# An antibody Fv against mouse D-dopachrome decarboxylase

The target was mouse D-dopachrome decarboxylase: PFVELETNLPASRIPAGLENRLCAATATILDKPEDRVSVTIRPGMTLLMNKSTEPCAHLLVSSIGVVGTAEQNRTHSASFFKFLTEELSLDQDRIVIRFFPLEAWQIGKKGTVMTFL

The starting design paired heavy and light variable domains: VH: EVQLLESGGGLVQPGGSLRLSCAASGFIDDFDLFSWVRQAPGKGLEWVSSIKGSGSSTYYADSVKGRFTISRDNSKNTLYLQMNSLRAEDTAVYYCARKRFLDPRVPIPTIVWGQGTTVTVSS VL: QAVLTQPASLSASPGASASLTCTLRSGSSVIIYNVYWYQQKPGSPPQYLLRYLTDLAKQQGSGVPSRFSGSKDASANAGILLISGLQSEDEADYYCMILQKLRFVFGGGTKLTVL

Computed backbone of the complex, before any changes:
């Protein structure tokens, strides 16, 4: 799975070790092996959410087979929101999550695609 | 449901060696996590070692590191625990466990346990 | 490495409720882990009861009565197994477990006595 956190919070406001905790949380929430999770954190972004530049965040969650239905994503969303509000001290109305279902052929690895691995 | 069957337990003297086997029914997925967990008489559960279904990553408890080796043979759907330099405190029932991660072929994630095999280290 | 701490023993009356705690130490938050619960009766292997991540992300073990339920106490950094309507057959050892960095971490177990 790939998880990317974009926020207008400055880097100094990002809790230390967040990348490791987000990795562990993502593995648990998506029920995937922790060493298969890729985490990116992009602080200091220019973000406008609901006509406001107050602190906010986007979480982008990409994975094969586990983010493809409303029922799956409802469960994931509840768990990710609980994690993000605690870690970043953001209100729920300042967080948006986007889910990207992937197929194995869309992921390049070892010079090929996941379809052949 | 997937079943696990442990074998290879027995009586062995301190300093000896023993190899435990765990036969898994069904397909072994590269992302599955196989583990050995033990329980000494009258004691709690203790994680011993884990290996991914691919064989790419192995993990050991500090109490067994350097003495035990976990491995697998996917052609035989079998997990092994090679136990060397055995000590009295290694006496336990050894359980095999399999954590299946969520994917399209395994829609409900589960952890399945075997019935255990007994290892006694005594002179 | 994470440590799960359970009380060594707990007693409760038939028909009452028991709340078994599983406290996570070492700076990690219990919020991000599935807390797995196992029941073990003397002479038998452990039996899976349930796992709990959130109210929307939980699983009851096959054949496990609904009077067994999981929750968390975030202020205590603890997973909780609640057993309501206690019956004499609930007398057993109870273990909690989390999966951290592909390692199983077990609590020390709680012996539940039903008197």
């Amino acid at each position: 799975p790939f998880v990317e956190l974009e926020t207008n919070l400055p880097a100094s406001r990002i809790p230390a070790g967040l990348e490791n905790r987000l990795c562990a949380a993502t593995a648990t929430i998506l029920d995937k092996p922790e060493d298969r999770v890729s985490v990116t954190i992009r602080p200091g972004m220019t973000l406008l959410m609901n006509k406001s530049t107050e602190p906010c965040a986007h979480l982008l969650v990409s994975s094969i087979g586990v983010v493809g239905t409303a029922e799956q994503n409802r469960t994931h969303s509840a768990s990710f929101f609980k994690f993000l509000t605690e870690e970043l001290s953001l209100d729920q109305d300042r967080i948006v999550i986007r889910f990207f279902p992937l197929e194995a052929w869309q992921i390049g690895k070892k010079g090929t695609v996941m379809t052949f691995l | 449901e997937v079943q696990l069957l442990e074998s290879g337990g027995g009586l062995v003297q301190p300093g000896g060696s023993l190899r435990l086997s765990c036969a898994a029914s069904g397909f072994i997925d590269d992302f599955d996590l196989f583990s050995w967990v033990r329980q000494a008489p009258g004691k709690g559960l203790e994680w011993v070692s884990s290996i991914k279904g691919s064989g790419s990553s192995t993990y050991y408890a500090d109490s067994v590191k350097g003495r035990f080796t976990i491995s697998r043979d996917n052609s035989k759907n079998t997990l092994y625990l090679q136990m060397n330099s055995l000590r009295a405190e290694d006496t336990a029932v050894y359980y095999c466990a399999r954590k299946r991660f969520l994917d399209p072929r395994v829609p409900i994630p589960t952890i399945v346990w075997g019935q255990g095999t007994t290892v006694t280290v005594s002179s | 490495q994470a440590v799960l701490t359970q009380p060594a023993s707990l007693s409760a009356s038939p028909g009452a409720s028991a709340s078994l705690t599983c406290t996570l130490r070492s700076g990690s938050s219990v919020i991000i882990y599935n807390v797995y619960w196992y029941q073990q009766k003397p002479g038998s292997p452990p039996q899976y009861l349930l796992r709990y991540l959130t109210d929307l992300a939980k699983q009851q073990g096959s054949g496990v009565p609904s009077r067994f339920s999981g929750s968390k106490d975030a202020s205590a950094n603890a997973g909780i197994l609640l057993i309501s309507g206690l019956q004499s057959e609930d007398e057993a050892d109870y273990y909690c477990m989390i999966l951290q960095k592909l390692r199983f971490v077990f609590g020390g177990g709680t012996k539940l006595t039903v008197l």

All structures and outcomes here were computed, and statements about binding reflect modelled interface quality, untested by experiment. Numbering is sequential along each chain, and binder residues are marked heavy or light.

The heavy chain sat over the target stretch from D31 to R36. Heavy K99 and K52 formed salt bridges with target D31 and D35 respectively, while heavy F101 and L102 lay against target D31. The light chain covered the neighbouring helices, with light I32 against target A25 and F83, and light L53 against target T28 and I29. This design was the first parent sequence, meaning the running best against which a variant was compared.

1. Light K101H left predicted binding about the same and was not kept. Histidine preserved the backbone hydrogen bond to target E34 and added a side-chain bond to it, without evident advantage over lysine.

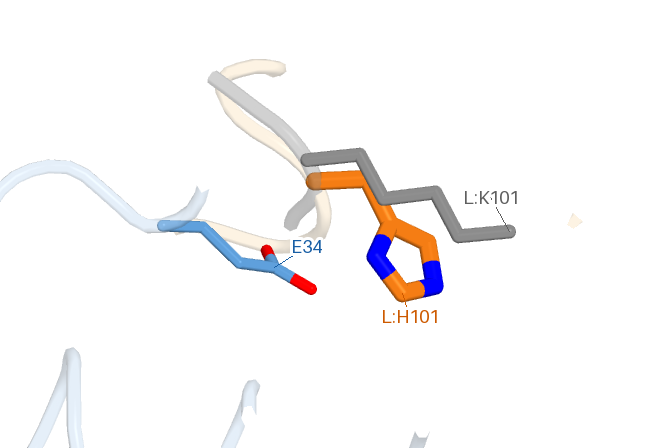
Light K101H beside target E34, with the old side chain gray, the new one orange and the target blue. The close-ups each come from a single predicted structure, whose polar contacts are dashed; the text goes by what most predictions agree on, which may be fewer bonds.

2. Heavy F31D + heavy K52R was predicted to bind more tightly and became the parent sequence. In CDR-H1, phenylalanine had rested on target R36, whereas aspartate formed a salt bridge with it and touched target P33. In CDR-H2, arginine kept the bridge to target D35 and also reached P33, although its charge lay near that of target R36.

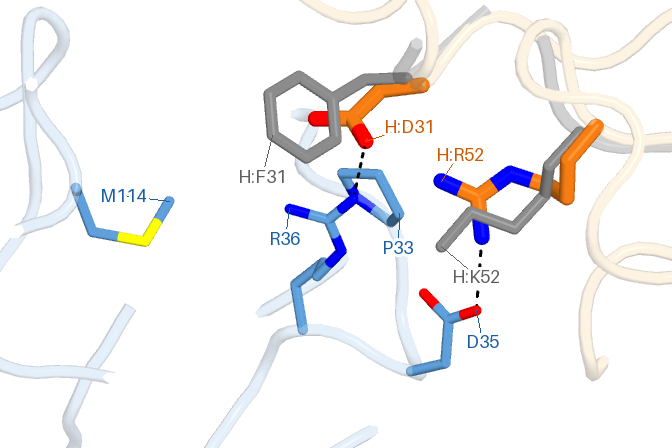
Heavy F31D + heavy K52R with target P33, D35, R36 and M114.

3. Heavy R52K slightly improved the modelled interface and was carried forward. Lysine lay against target D35 instead of P33 and retained the salt bridge. Only heavy F31D now differed from the start, so the earlier gain could be assigned to it, plausibly because a polar partner suited target R36.

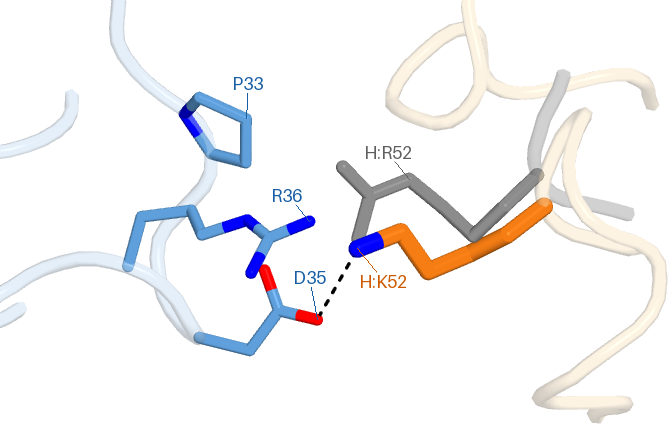
Heavy R52K with target P33, D35 and R36.

4. Heavy K52H + heavy R100H probably diminished predicted binding and was set aside. Heavy H52 touched target P33 and R36 but offered D35 a hydrogen bond in place of a salt bridge. Heavy position 100 only grazed target D31 with either residue. The lost charge pair may have mattered, but the edits were not separated.

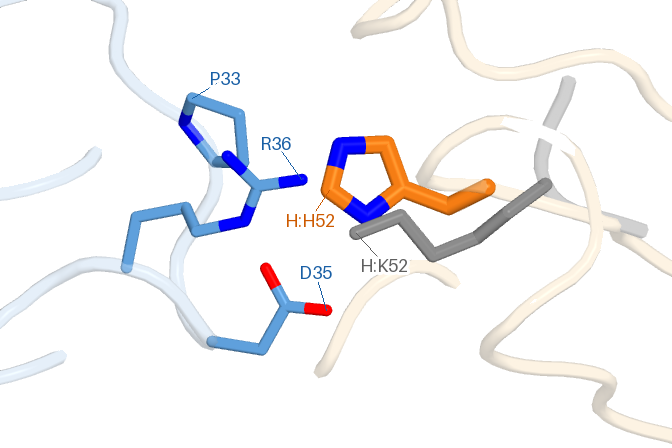
Heavy K52H with target P33, D35 and R36.

5. Light S29N made no appreciable difference to predicted binding, and the parent sequence stood. Serine and asparagine, both short and neutral, scarcely reached target E86 from this CDR-L1 position.

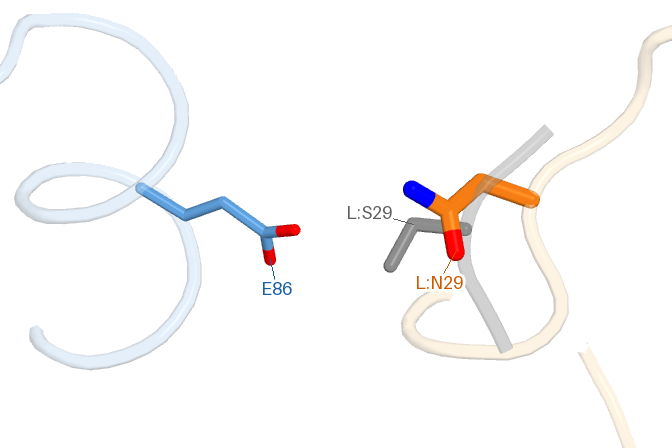
Light S29N near target E86.

6. With heavy L102P + light I31T, the modelled interface deteriorated, and neither edit was kept. Proline in CDR-H3 still touched target D31 and V66, but leucine's backbone hydrogen bonding to D31 disappeared. Proline has no amide hydrogen to donate, which suggests a cause. Light T31, which moved the position into fuller contact with target K82, may also have contributed.

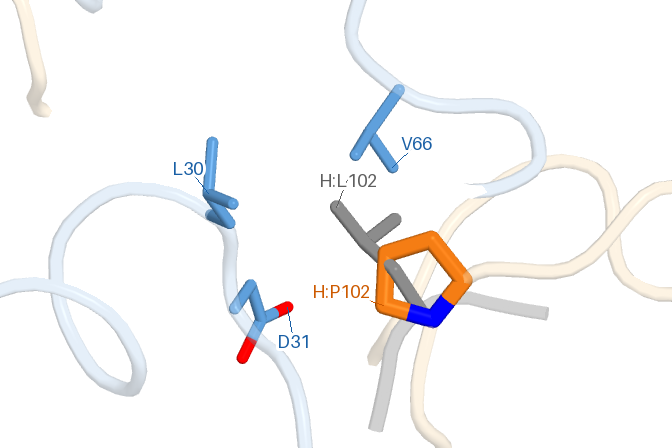
Heavy L102P with target L30, D31 and V66.

7. Light S29R + light A57N was predicted to boost binding, and both edits entered the parent sequence. Arginine formed a salt bridge with target E86, which serine had hardly reached, and asparagine settled against target T75, which alanine had only brushed. Nearby, light I31 gained contact with target E86, and light I32 with target R21 and A24. Longer side chains seemingly closed gaps, though either edit could have supplied the gain.

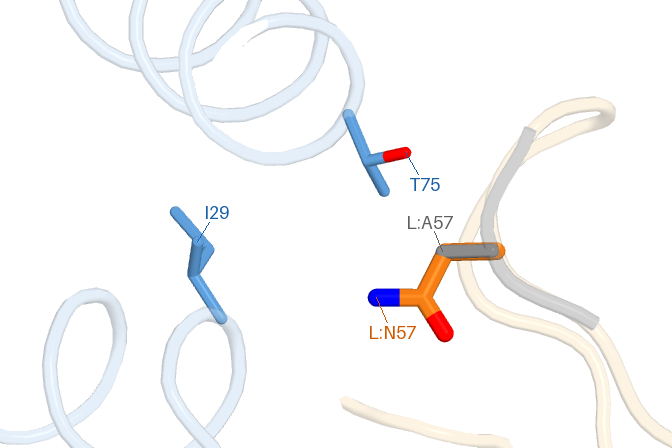
Light A57N with target I29 and T75.

8. Heavy D31N + heavy K52R was predicted to bind about as tightly as the parent sequence and was not adopted. Asparagine replaced the salt bridge to target R36 with a hydrogen bond, while arginine maintained the bridge to target D35. In this pairing at least, a neutral polar partner for R36 appeared sufficient.

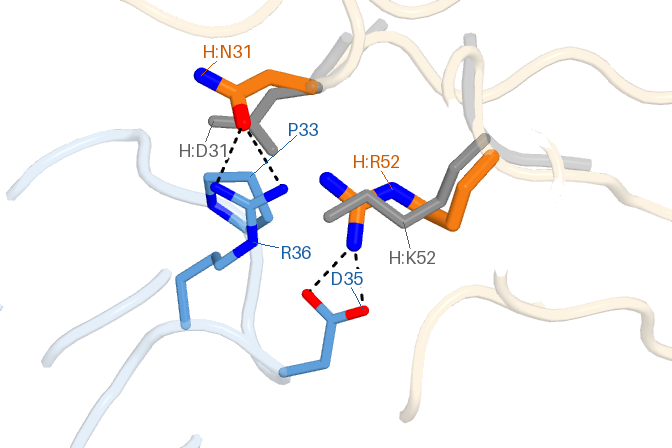
Heavy D31N + heavy K52R with target P33, D35 and R36.

9. Heavy L102F + light I32E was predicted to bind far more weakly and was dropped. The leucine had engaged target D31, K32 and V66, and the isoleucine a largely nonpolar patch around target A24, A25 and F83. The variant could not be placed reliably, so its contacts were unknown. Crowding by the ring and burial of the glutamate's charge were both possible causes.

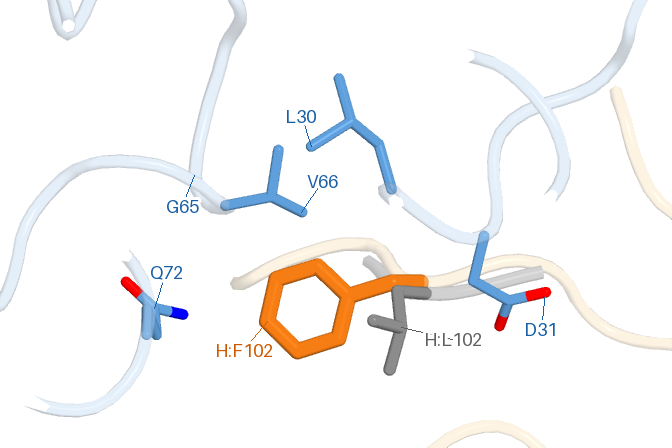
Heavy L102F with target L30, D31, G65, V66 and Q72.

10. Light T54S diminished predicted binding, so threonine stayed. In CDR-L2, threonine had skimmed target S79 and K82, and serine skimmed only S79. Light I32 also lost target R21 and A24. The missing methyl group may have helped seat the light chain, although its direct contacts explained little.

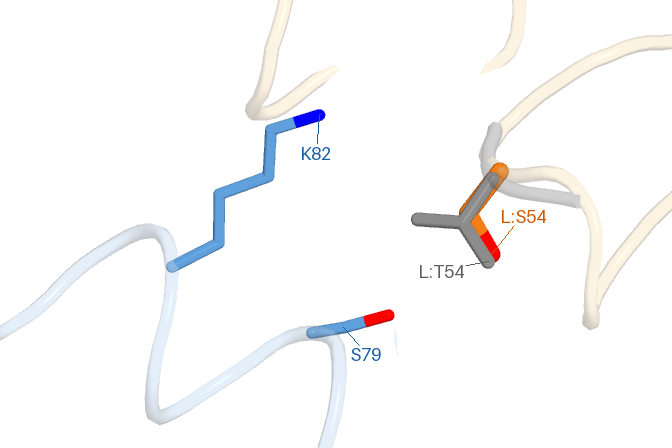
Light T54S with target S79 and K82.

11. Light L56Y made the modelled interface deteriorate sharply and was discarded. Tyrosine, like leucine, made only glancing contact with target T75 and A78. Elsewhere, heavy L102 lost target V66 and light I32 lost target A24, hinting at a shifted fit, but the local contacts did not account for so large a decline.

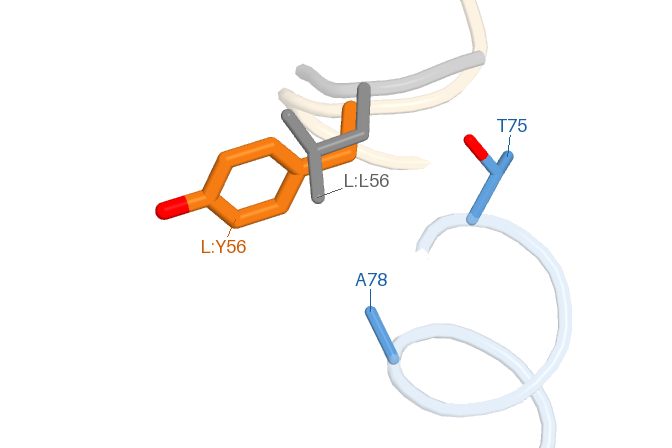
Light L56Y with target T75 and A78.

12. Light L56W was predicted to bind more weakly, and leucine was retained. Tryptophan pressed against target A78 more fully than leucine had, yet light I32 slipped off target R21 and A24. Both aromatic replacements thus appeared to disturb packing elsewhere.

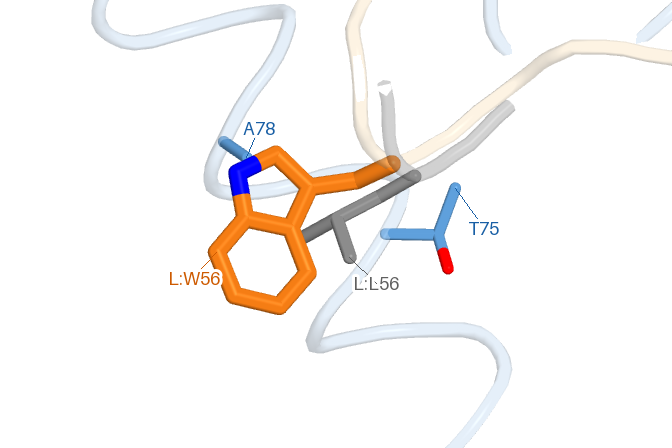
Light L56W with target T75 and A78.

13. Heavy R100K + light I31Y was predicted to diminish binding and was not kept. Lysine, like arginine, stayed at the margin of target D31. Tyrosine spread over target K82, F83 and E86, where isoleucine had rested on E86 alone, while light I32 lost target R21 and F83. The ring may have competed with its neighbour, though the heavy edit could not be excluded.

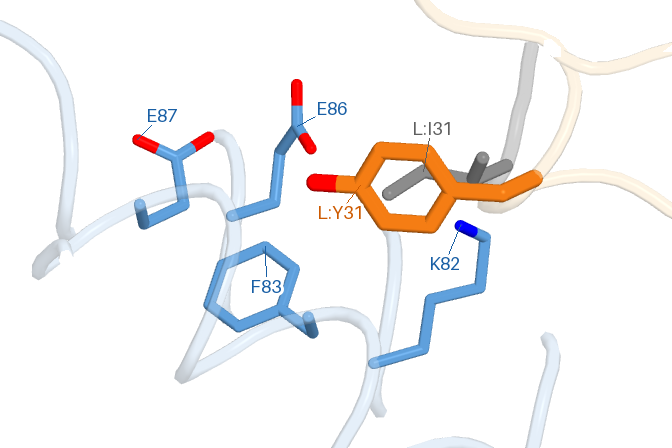
Light I31Y with target K82, F83, E86 and E87.

14. With light N34L, the modelled interface deteriorated, and the parent sequence stood. Leucine lay against target T28, which asparagine had merely brushed. However, heavy F101 lost its packing against target D31, and heavy L102 lost a hydrogen bond to it. Filling this gap may have unsettled CDR-H3.

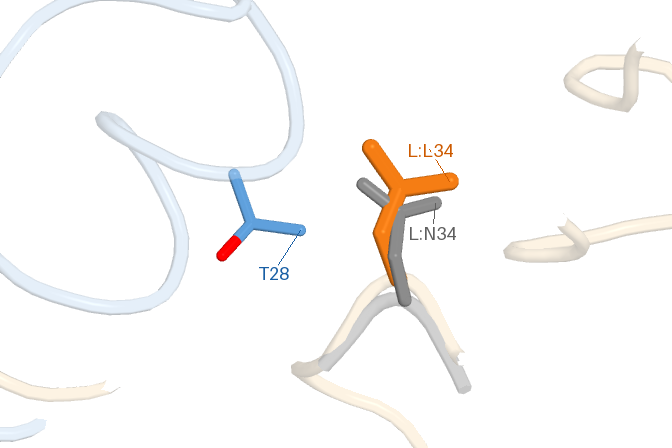
Light N34L beside target T28.

15. Heavy D103S was predicted to bind more tightly and was carried forward. The CDR-H3 aspartate had made no lasting target contact, and serine only grazed target K32. Heavy P109 regained contact with target D31, while heavy L102 gave up a hydrogen bond to it. These changes offered no clear explanation, although removing a negative charge from the loop facing target D31 may have helped.

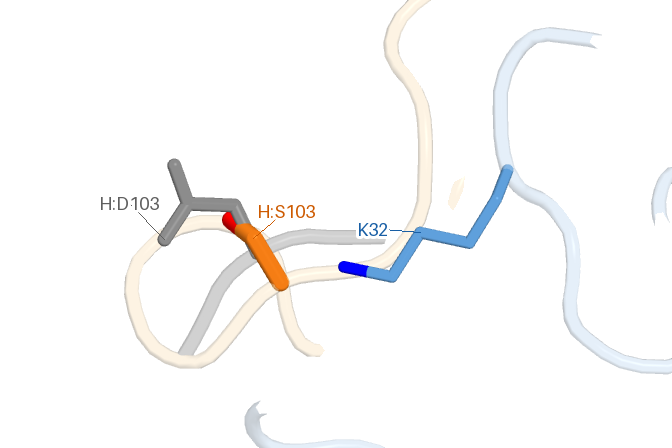
Heavy D103S near target K32.

16. Heavy D31M + light I32H greatly diminished predicted binding and was rejected. Methionine still lay on target P33 and R36 but could not form the salt bridge. Histidine kept target F83 and hydrogen-bonded to E86, but lost R21, A24, A25 and the backbone bond to T28. Either edit could have driven the decline.

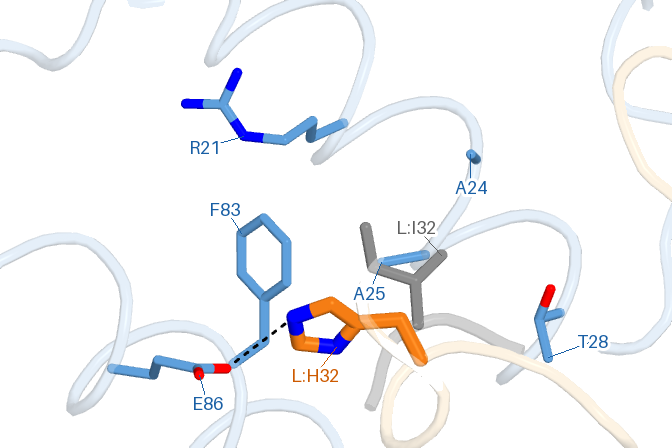
Light I32H with target R21, A24, A25, T28, F83 and E86.

The best design was variant 15, carrying heavy F31D + heavy D103S + light S29R + light A57N. It was predicted to bind far more tightly than the start, and its interface was modelled with moderate confidence.

Its sequence was: VH: EVQLLESGGGLVQPGGSLRLSCAASGFIDDDDLFSWVRQAPGKGLEWVSSIKGSGSSTYYADSVKGRFTISRDNSKNTLYLQMNSLRAEDTAVYYCARKRFLSPRVPIPTIVWGQGTTVTVSS VL: QAVLTQPASLSASPGASASLTCTLRSGSRVIIYNVYWYQQKPGSPPQYLLRYLTDLNKQQGSGVPSRFSGSKDASANAGILLISGLQSEDEADYYCMILQKLRFVFGGGTKLTVL

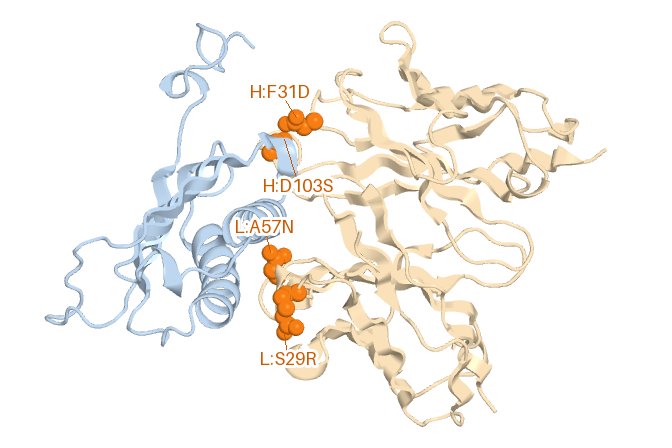
The final complex, with the target pale blue, the binder pale orange and side chains that differ from the start as orange spheres.

Along the target stretch from D31 to R36, the predictions favoured complementary polar groups beside close packing. Heavy position 31 suited aspartate opposite target R36, with asparagine tolerated alongside heavy R52. Heavy position 52 suited a positive charge opposite target D35, with lysine slightly ahead of arginine. Heavy K99, F101 and L102 surrounded target D31, though the first two were never varied, and serine was preferred to aspartate at heavy position 103.

On the helices, the predictions favoured aliphatic light I32 on the patch around target A24, A25 and F83, together with the pair of light R29 at target E86 and light N57 at target T75. They disfavoured aromatics at light position 56, serine at light 54 and leucine at light 34. Replacements of heavy L102, light I31 or light I32 also fared poorly, though only paired edits tested them. A larger side chain that gained a local contact often came with losses elsewhere and a weaker modelled interface.